A strand glutamate, flanked by isoleucine and leucine residues, lay at the heart of the site studied on holo-[acyl-carrier-protein] synthase from Hydrogenovibrio crunogenus. Every structure and binding outcome described here was predicted by computation, not measured.

Target sequence: MIVGIGTDLVEIARIAALMTKRNEVFAKRILAQQELERFKQHGQPEKFLAKRWAAKEAISKALGTGFTQGVCFTDMIIGHTDQGQPLIELTGKTAEIAQQLGIENWSISISDEAHYAVAFVIAESRS

Starting nanobody: QVQLVESGGGLVQAGGTLKLSCAASGSISLIFAMAWYRQAPGKQRELVASIGFLDNIYYADSVKGRFTISKDNAENTLYLRMNSLKPEDTAVYYCKADAQYGYSTRGYWGQGTQVTVSS

Here is the predicted structure of the unmutated complex.
């Protein structure tokens, strides 16, 4: 059963502007520690961050909370399969809220082009 | 298809130590994160500790410095070493695994093991 869905569209230029002001600090507010190494190695860091921002905003929408009740960016980790497909790991208070909502399955798709990144997230309970 | 079996719970005096185990079987190569949760009577289930991508570890504030999460990949077993136990740690402890499931993530739960800490 679908508990929630979320989508978010992020303008890459907006992320680039935010990075220019406080590049390292801004990235650390969006990325979990495990994601920082991949960020440092990525050739297009603003695109990397824009995709993660869109993904994590979409997760917060699928939870139905936004970034309230202790739900935060750094509790959300976007991993990947061997084939490069995104996977969602939650920790901290965000994981507790997802458990309390009965969420047991996460699905995510992320796309980008020259100007935008988009993410779509589905949260499901056991049927 | 992941099965989780917890063990190592029991009765212990305050200040004591217990080591919980969670044996994983089935599609274990698809697991990318594991965690311990606990649920005390009349309370919501709470996250205690986790190991996720790149073996990153999280601890709840209430257990930091007292509990240690670890895993043995050769035995496919998750551990929780609980030191300096308090009556407030009394709960059923659950093992959880997050696994790749097709193009999505699926959570799997064990049956739980009771930990009781007497004053």
């Amino acid at each position: 059963m679908i508990v929630g869905i979320g989508t978010d569209l992020v303008e890459i230029a907006r992320i680039a502007a935010l990075m220019t002001k406080r590049n390292e600090v801004f990235a650390k507010r969006i990325l979990a520690q495990q994601e920082l190494e991949r960020f440092k190695q990525h050739g297009q860091p603003e695109k990397f961050l824009a995709k993660r921002w869109a993904a994590k905003e979409a997760i917060s929408k699928a939870l139905g909370t936004g970034f309230t009740q202790g739900v935060c960016f750094t509790d959300m980790i976007i991993g990947h399969t061997d084939q490069g497909q995104p996977l969602i790991e939650l920790t901290g208070k965000t994981a507790e809220i997802a458990q309390q909502l009965g969420i047991e399955n996460w699905s995510i798709s992320i796309s980008d082009e020259a100007h935008y990144a988009v993410a779509f997230v589905i949260a499901e309970s056991r049927s | 298809q992941v099965q989780l079996v917890e063990s190592g719970g029991g009765l212990v005096q305050a200040g004591g130590t217990l080591k919980l185990s969670c044996a994983a079987s089935g599609s274990i190569s698809l697991i990318f994160a594991m965690a311990w949760y606990r649920q005390a009577p009349g309370k919501q289930r709470e996250l205690v500790a986790s190991i996720g991508f790149l073996d990153n570890i999280y601890y709840a504030d209430s257990v930091k410095g007292r509990f240690t999460i670890s895993k043995d990949n050769a035995e496919n077993t998750l551990y929780l070493r609980m030191n300096s136990l308090k009556p407030e740690d009394t709960a059923v402890y659950y093992c959880k695994a997050d696994a790749q499931y097709g193009y999505s993530t699926r959570g799997y739960w064990g049956q739980g093991t009771q930990v009781t800490v007497s004053s």

Numbering runs sequentially along each chain and follows no antibody scheme. The glutamate, target E89, met the binder's CDR1 and CDR2, while CDR3 paired with a target strand and the framework rested against a helix.

## Trial 1: Y58→D

In CDR2, Y58→D replaced a ring lying against target G92. Computed binding fell sharply, and no reliable pose emerged. A short, charged side chain was probably a poor cover for this loop.

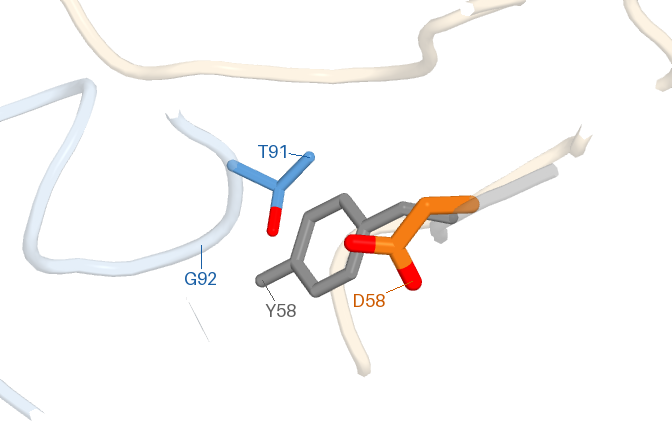
Y58→D beside target T91 and G92, with the old side chain gray, the new one orange and target residues blue. Each close-up shows one of several predicted models, with close polar atoms joined by dashes; the text counts only contacts that most of the models share.

## Trial 2: Q100→Y

The binder's Q100, which touched target T81 from CDR3, became tyrosine. Computed binding went far down. The complex could not be placed confidently, perhaps because the rigid ring fitted less easily than glutamine.

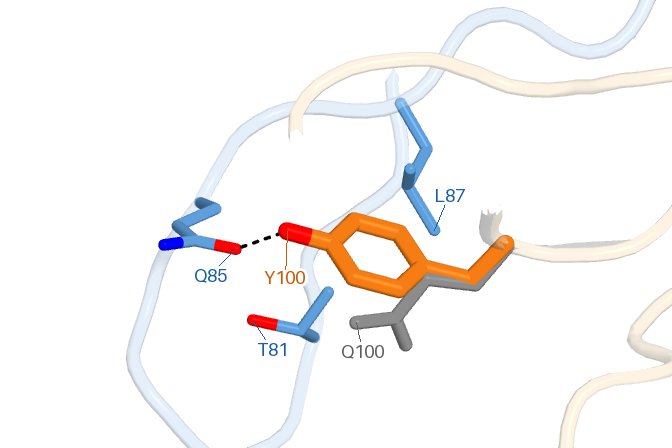
Binder Q100→Y near target T81, Q85 and L87.

## Trial 3: Y103→L

Y103→L removed a CDR3 ring that rested on target Q85. Computed binding went up, making this variant the current lead. Leucine had no consistent target partner, so the contacts left the gain unexplained.

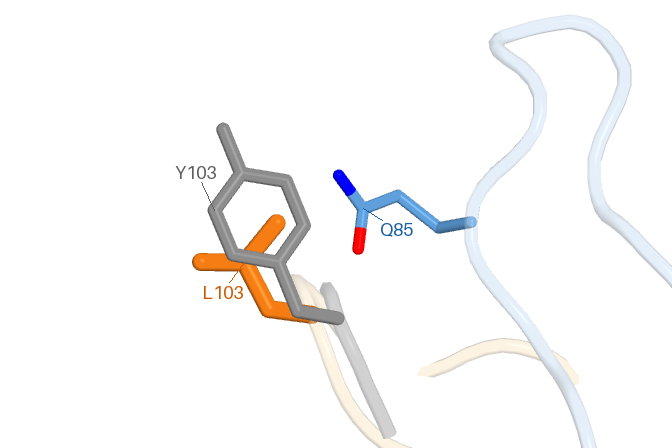
Y103→L beside target Q85.

## Trial 4: R106→S

R106→S shortened a CDR3 residue that lay against target N105, near the like charge of target R126. A large drop in computed binding followed, with no dependable pose. Arginine's packing may have outweighed any repulsion.

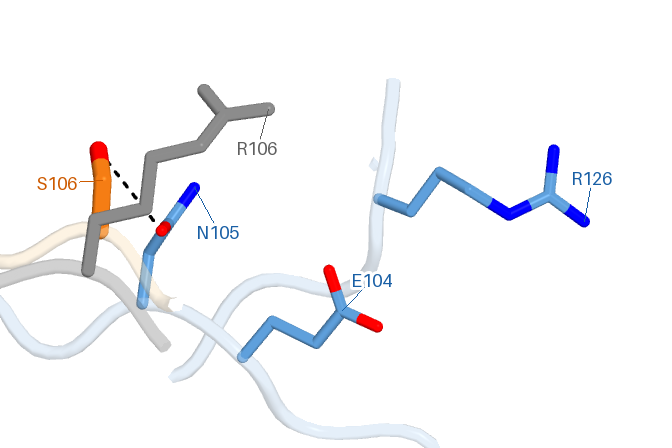
R106→S with target E104, N105 and R126.

## Trial 5: G107→S

G107→S added a side chain where CDR3 shared a backbone hydrogen bond with target E104. Computed binding rose, and the substitution was kept. Serine preserved that bond, packed against E104 and made a backbone hydrogen bond to target R126, plausibly steadying the strand pairing.

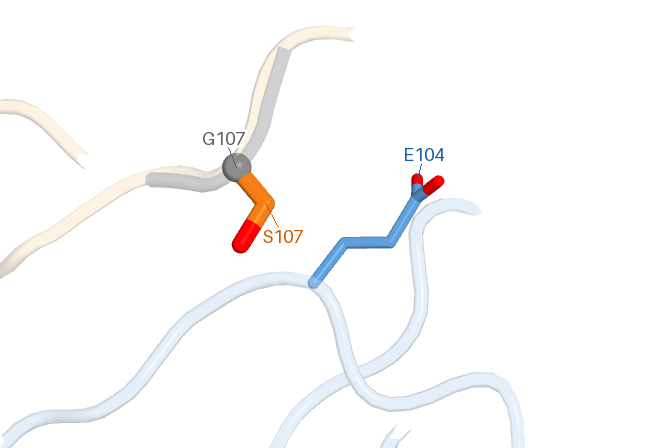
G107→S beside target E104.

## Trial 6: N56→G

N56→G removed a CDR2 side chain that contacted target Q34. The variant became the current lead, as computed binding went up. Glycine only grazed Q34; binder Y58 gained packing against target T91, while binder S50 lost its hydrogen bond there. Added flexibility may have let the loop settle differently.

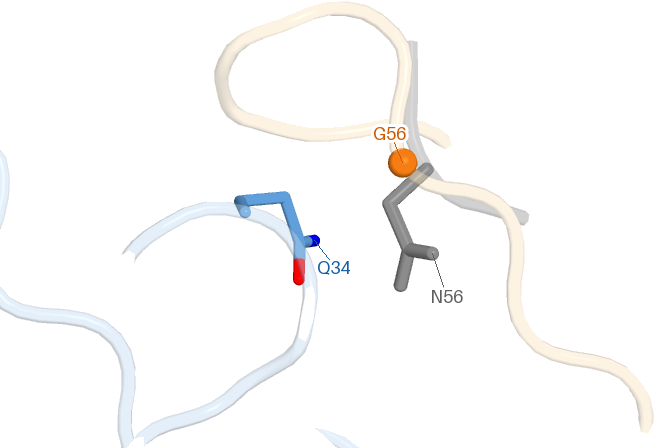
N56→G beside target Q34.

## Trial 7: Y58→N

Binder Y58, now covering target T91 and G92, was changed to asparagine. Computed binding went down. The new residue reached only T91, suggesting that a ring's breadth was needed to span both.

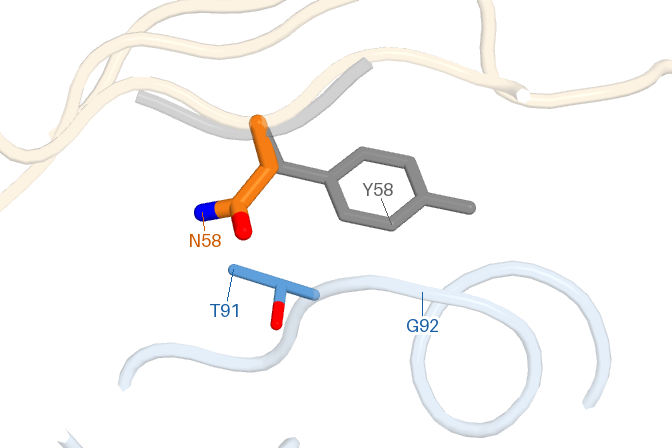
Y58→N with target T91 and G92.

## Trial 8: F53→L and Y101→S

F53→L altered a CDR2 residue that packed against target I77, G79, L87 and E89, and Y101→S a CDR3 residue that brushed target N105. Together they sent computed binding steeply down. The pose was uncertain, and this trial alone could not apportion the loss.

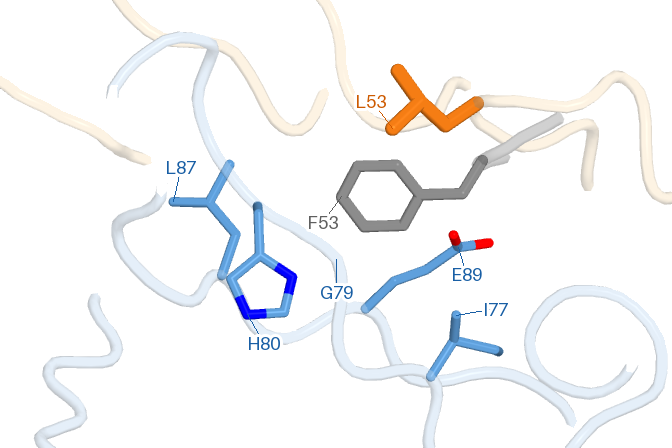
F53→L, overlaid on the earlier pose, with target I77, G79, L87 and E89.

## Trial 9: F53→P

F53→P replaced the same ring, at a position whose backbone also hydrogen-bonded to target E89. Computed binding dropped heavily, leaving no credible pose. Proline lacks an amide hydrogen and restricts the backbone, either of which could have disrupted that bond.

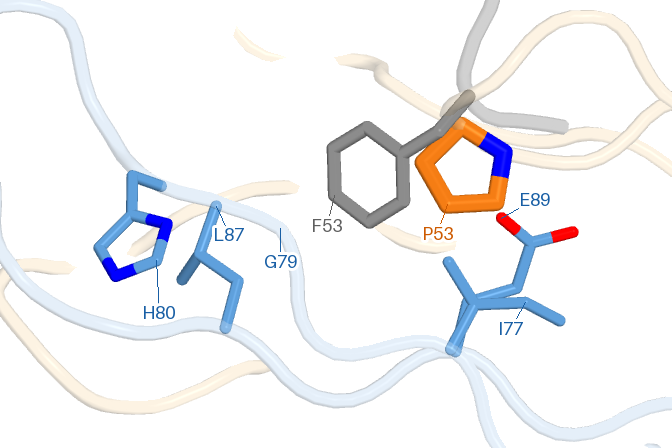
F53→P, overlaid on the earlier pose, with target I77, G79, L87 and E89.

## Trial 10: G52→I

G52→I enlarged a CDR2 glycine that scarcely reached target E89. The loss in computed binding was large, and the binder found no clear placement. There may have been no room for a branched side chain.

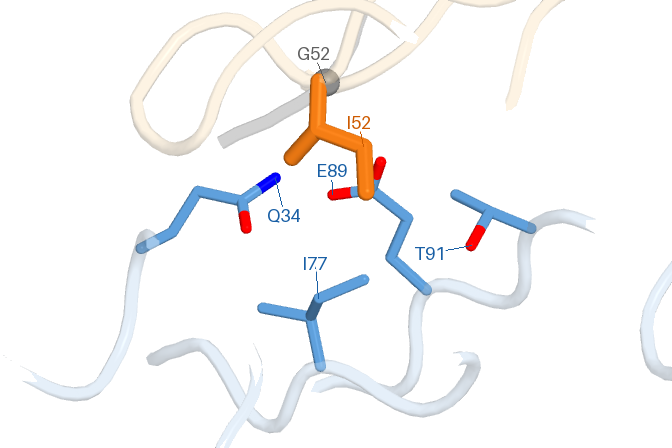
G52→I, overlaid on the earlier pose, with target Q34, I77, E89 and T91.

## Trial 11: S104→A

S104→A took the hydroxyl from a CDR3 residue resting on target S107. Computed binding held about level, and the current lead stood. Alanine kept the contact, so the hydroxyl seemed dispensable, although the binder's own S107 lost its bond to target R126.

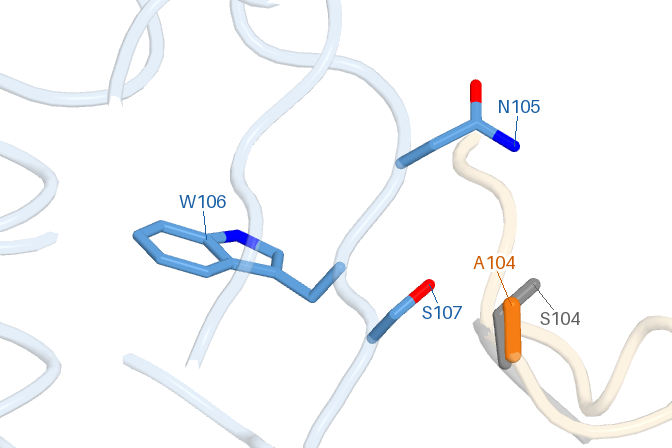
S104→A with target N105, W106 and S107.

## Trial 12: Y58→F and L103→R

Y58→F modified the ring over target T91 and G92, while L103→R replaced a residue skimming target Q85. With computed binding essentially unchanged, neither was kept. Both contact patterns persisted, suggesting that the ring at binder position 58 mattered more than its hydroxyl.

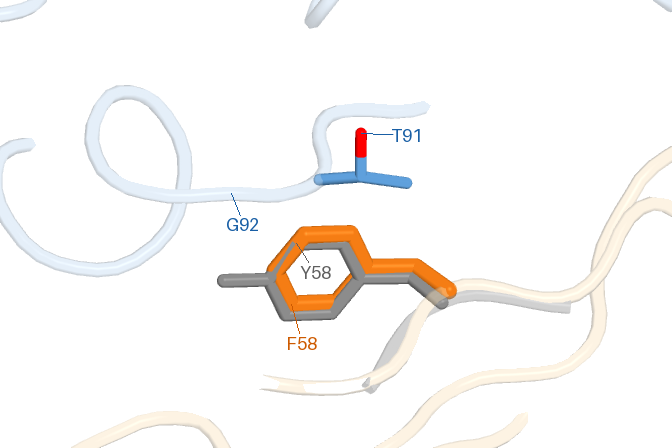
Y58→F with target T91 and G92.

## Trial 13: S50→Y

S50→Y enlarged a CDR2 residue in marginal contact with target T91. Computed binding fell a long way. Tyrosine hydrogen-bonded to target E89 and packed against it and T91, and CDR3 gained contacts too. However, binder L54, Y58 and T105 lost their packing against target Q34, T91 and L87, respectively, so the bulk apparently displaced more useful interactions.

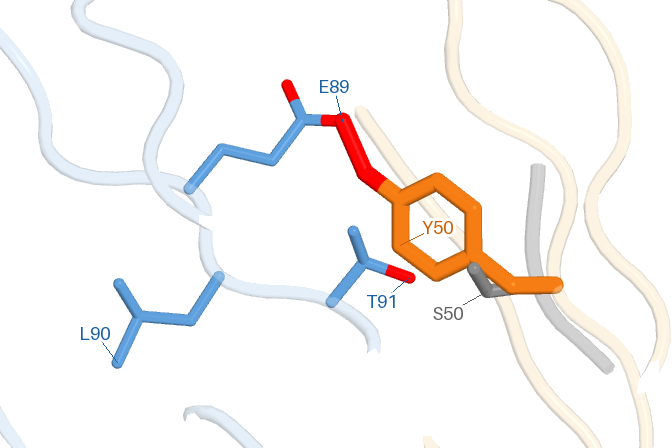
S50→Y with target E89, L90 and T91.

## Trial 14: G52→V

G52→V put valine where glycine had lightly touched target E89. Computed binding went down severely, without a trustworthy pose. As with isoleucine, crowding or backbone strain was a plausible cause.

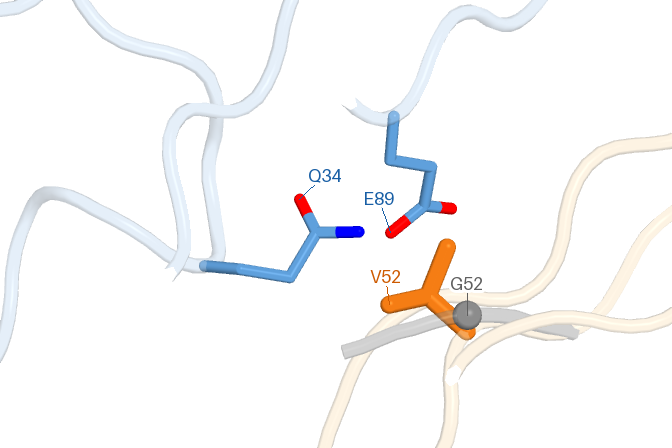
G52→V, overlaid on the earlier pose, with target Q34 and E89.

## Trial 15: T105→R

T105→R changed a CDR3 residue that touched target L87 and hydrogen-bonded to target N105 and the W106 backbone. Computed binding plunged. The binder adopted a different pose, with arginine packing against and bonding to N105 alone. Its length probably did not suit the close strand pairing.

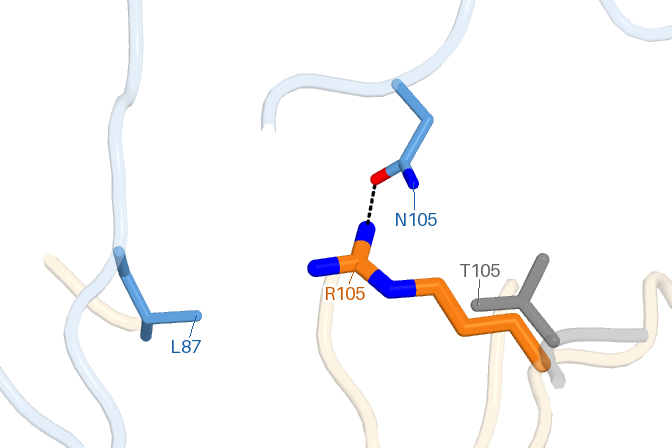
T105→R with target L87 and N105, the old binder overlaid on the new pose.

## Trial 16: G52→N and T105→G

G52→N, at the edge of target E89, accompanied T105→G, which removed the threonine bonded to target N105 and W106. Computed binding was much reduced, and no pose was convincing. Either crowding in CDR2 or a loosened CDR3 could have been responsible.

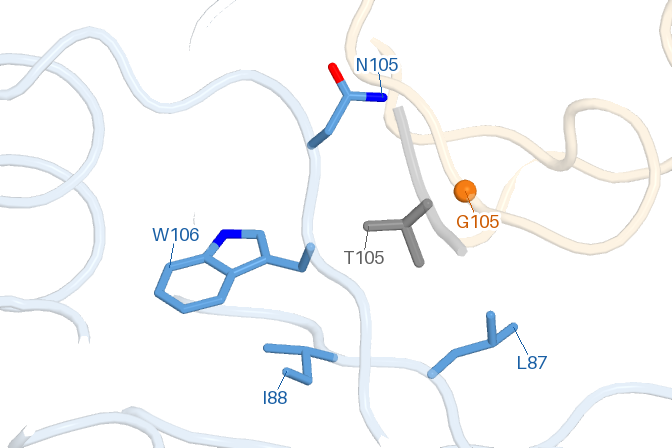
T105→G, overlaid on the earlier pose, with target L87, I88, N105 and W106.

## Trial 17: Y108→H

Y108→H exchanged a CDR3 ring that just reached target R126. Computed binding declined steeply. Histidine retained that faint contact, but binder S104 lost its packing against target S107, and binder T105 lost its packing against target L87 and its bond to target N105. Tyrosine may therefore have supported the loop's shape.

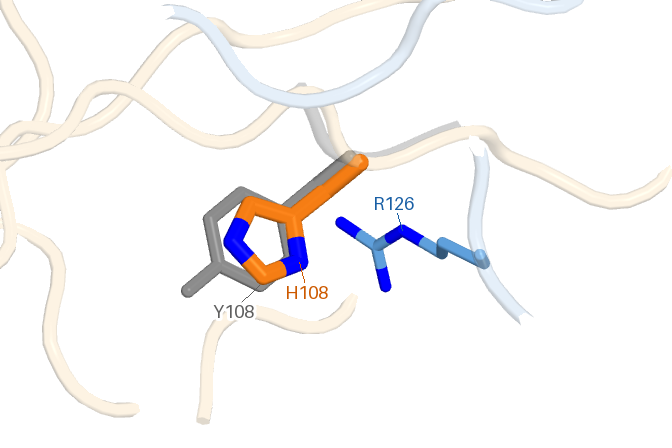
Y108→H beside target R126.

## Trial 18: F53→L and L103→M

F53→L, over target I77, G79, L87 and E89, was paired with L103→M, at the fringe of target Q85. Computed binding went up, and both were kept. Leucine preserved the ring's contacts and the backbone bond, while methionine remained peripheral. Binder L54 gained target E35 and R38, although binder F32, L47 and T105 lost packing against target E89, G92 and L87, respectively. Neither substitution could be credited alone, but leucine's acceptance here pointed to Y101→S as the likelier liability in trial 8.

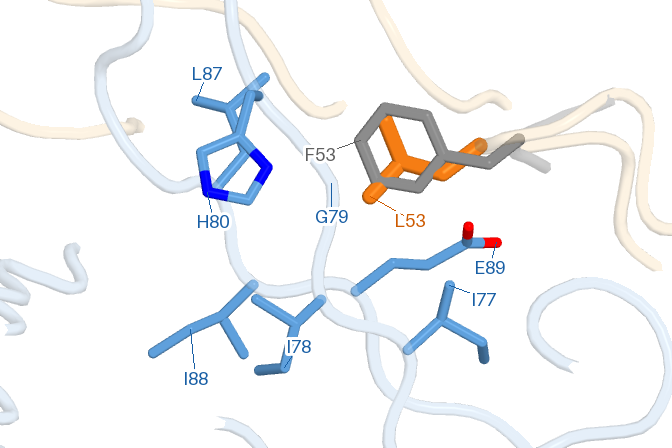
F53→L with target I77, G79, L87 and E89.

## The resulting design

The best design came from trial 18 and carried F53→L, N56→G, Y103→M and G107→S. Its computed binding was far above that of the start, with a confidently predicted interface.

Final sequence: QVQLVESGGGLVQAGGTLKLSCAASGSISLIFAMAWYRQAPGKQRELVASIGLLDGIYYADSVKGRFTISKDNAENTLYLRMNSLKPEDTAVYYCKADAQYGMSTRSYWGQGTQVTVSS

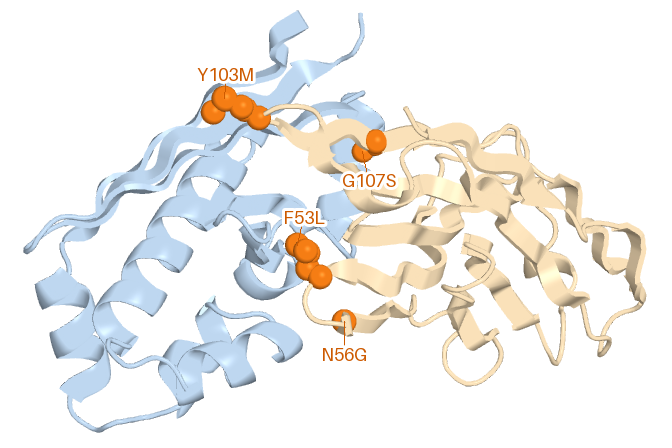
The whole final complex, with the target pale blue, the binder pale orange and side chains that differ from the start as orange spheres.

## What the predictions favored

In CDR2, the predictions favored a hydrophobic residue at position 53, leucine or phenylalanine, covering target I77, G79 and L87 with its backbone free to bond to E89. They also favored an aromatic ring at 58 over target T91 and G92, glycine at 52 and 56, and a small residue at 50.

In CDR3, they favored backbone pairing with target E104 and W106 through binder S107 and T105, with binder Q100, R106, Y108 and probably Y101 retained. Position 103 accepted several side chains, and 104 accepted alanine. Framework Y37, Q44, R45, L47 and W109 met the target helix at E96, Q99 and Q100, but were never varied.

The changes to avoid, on these predictions, were added bulk at binder positions 50, 52, 100 or 105, proline at 53, and short polar residues at 58 or 106. New contacts were no advantage when they came at the cost of the packing that seated both loops.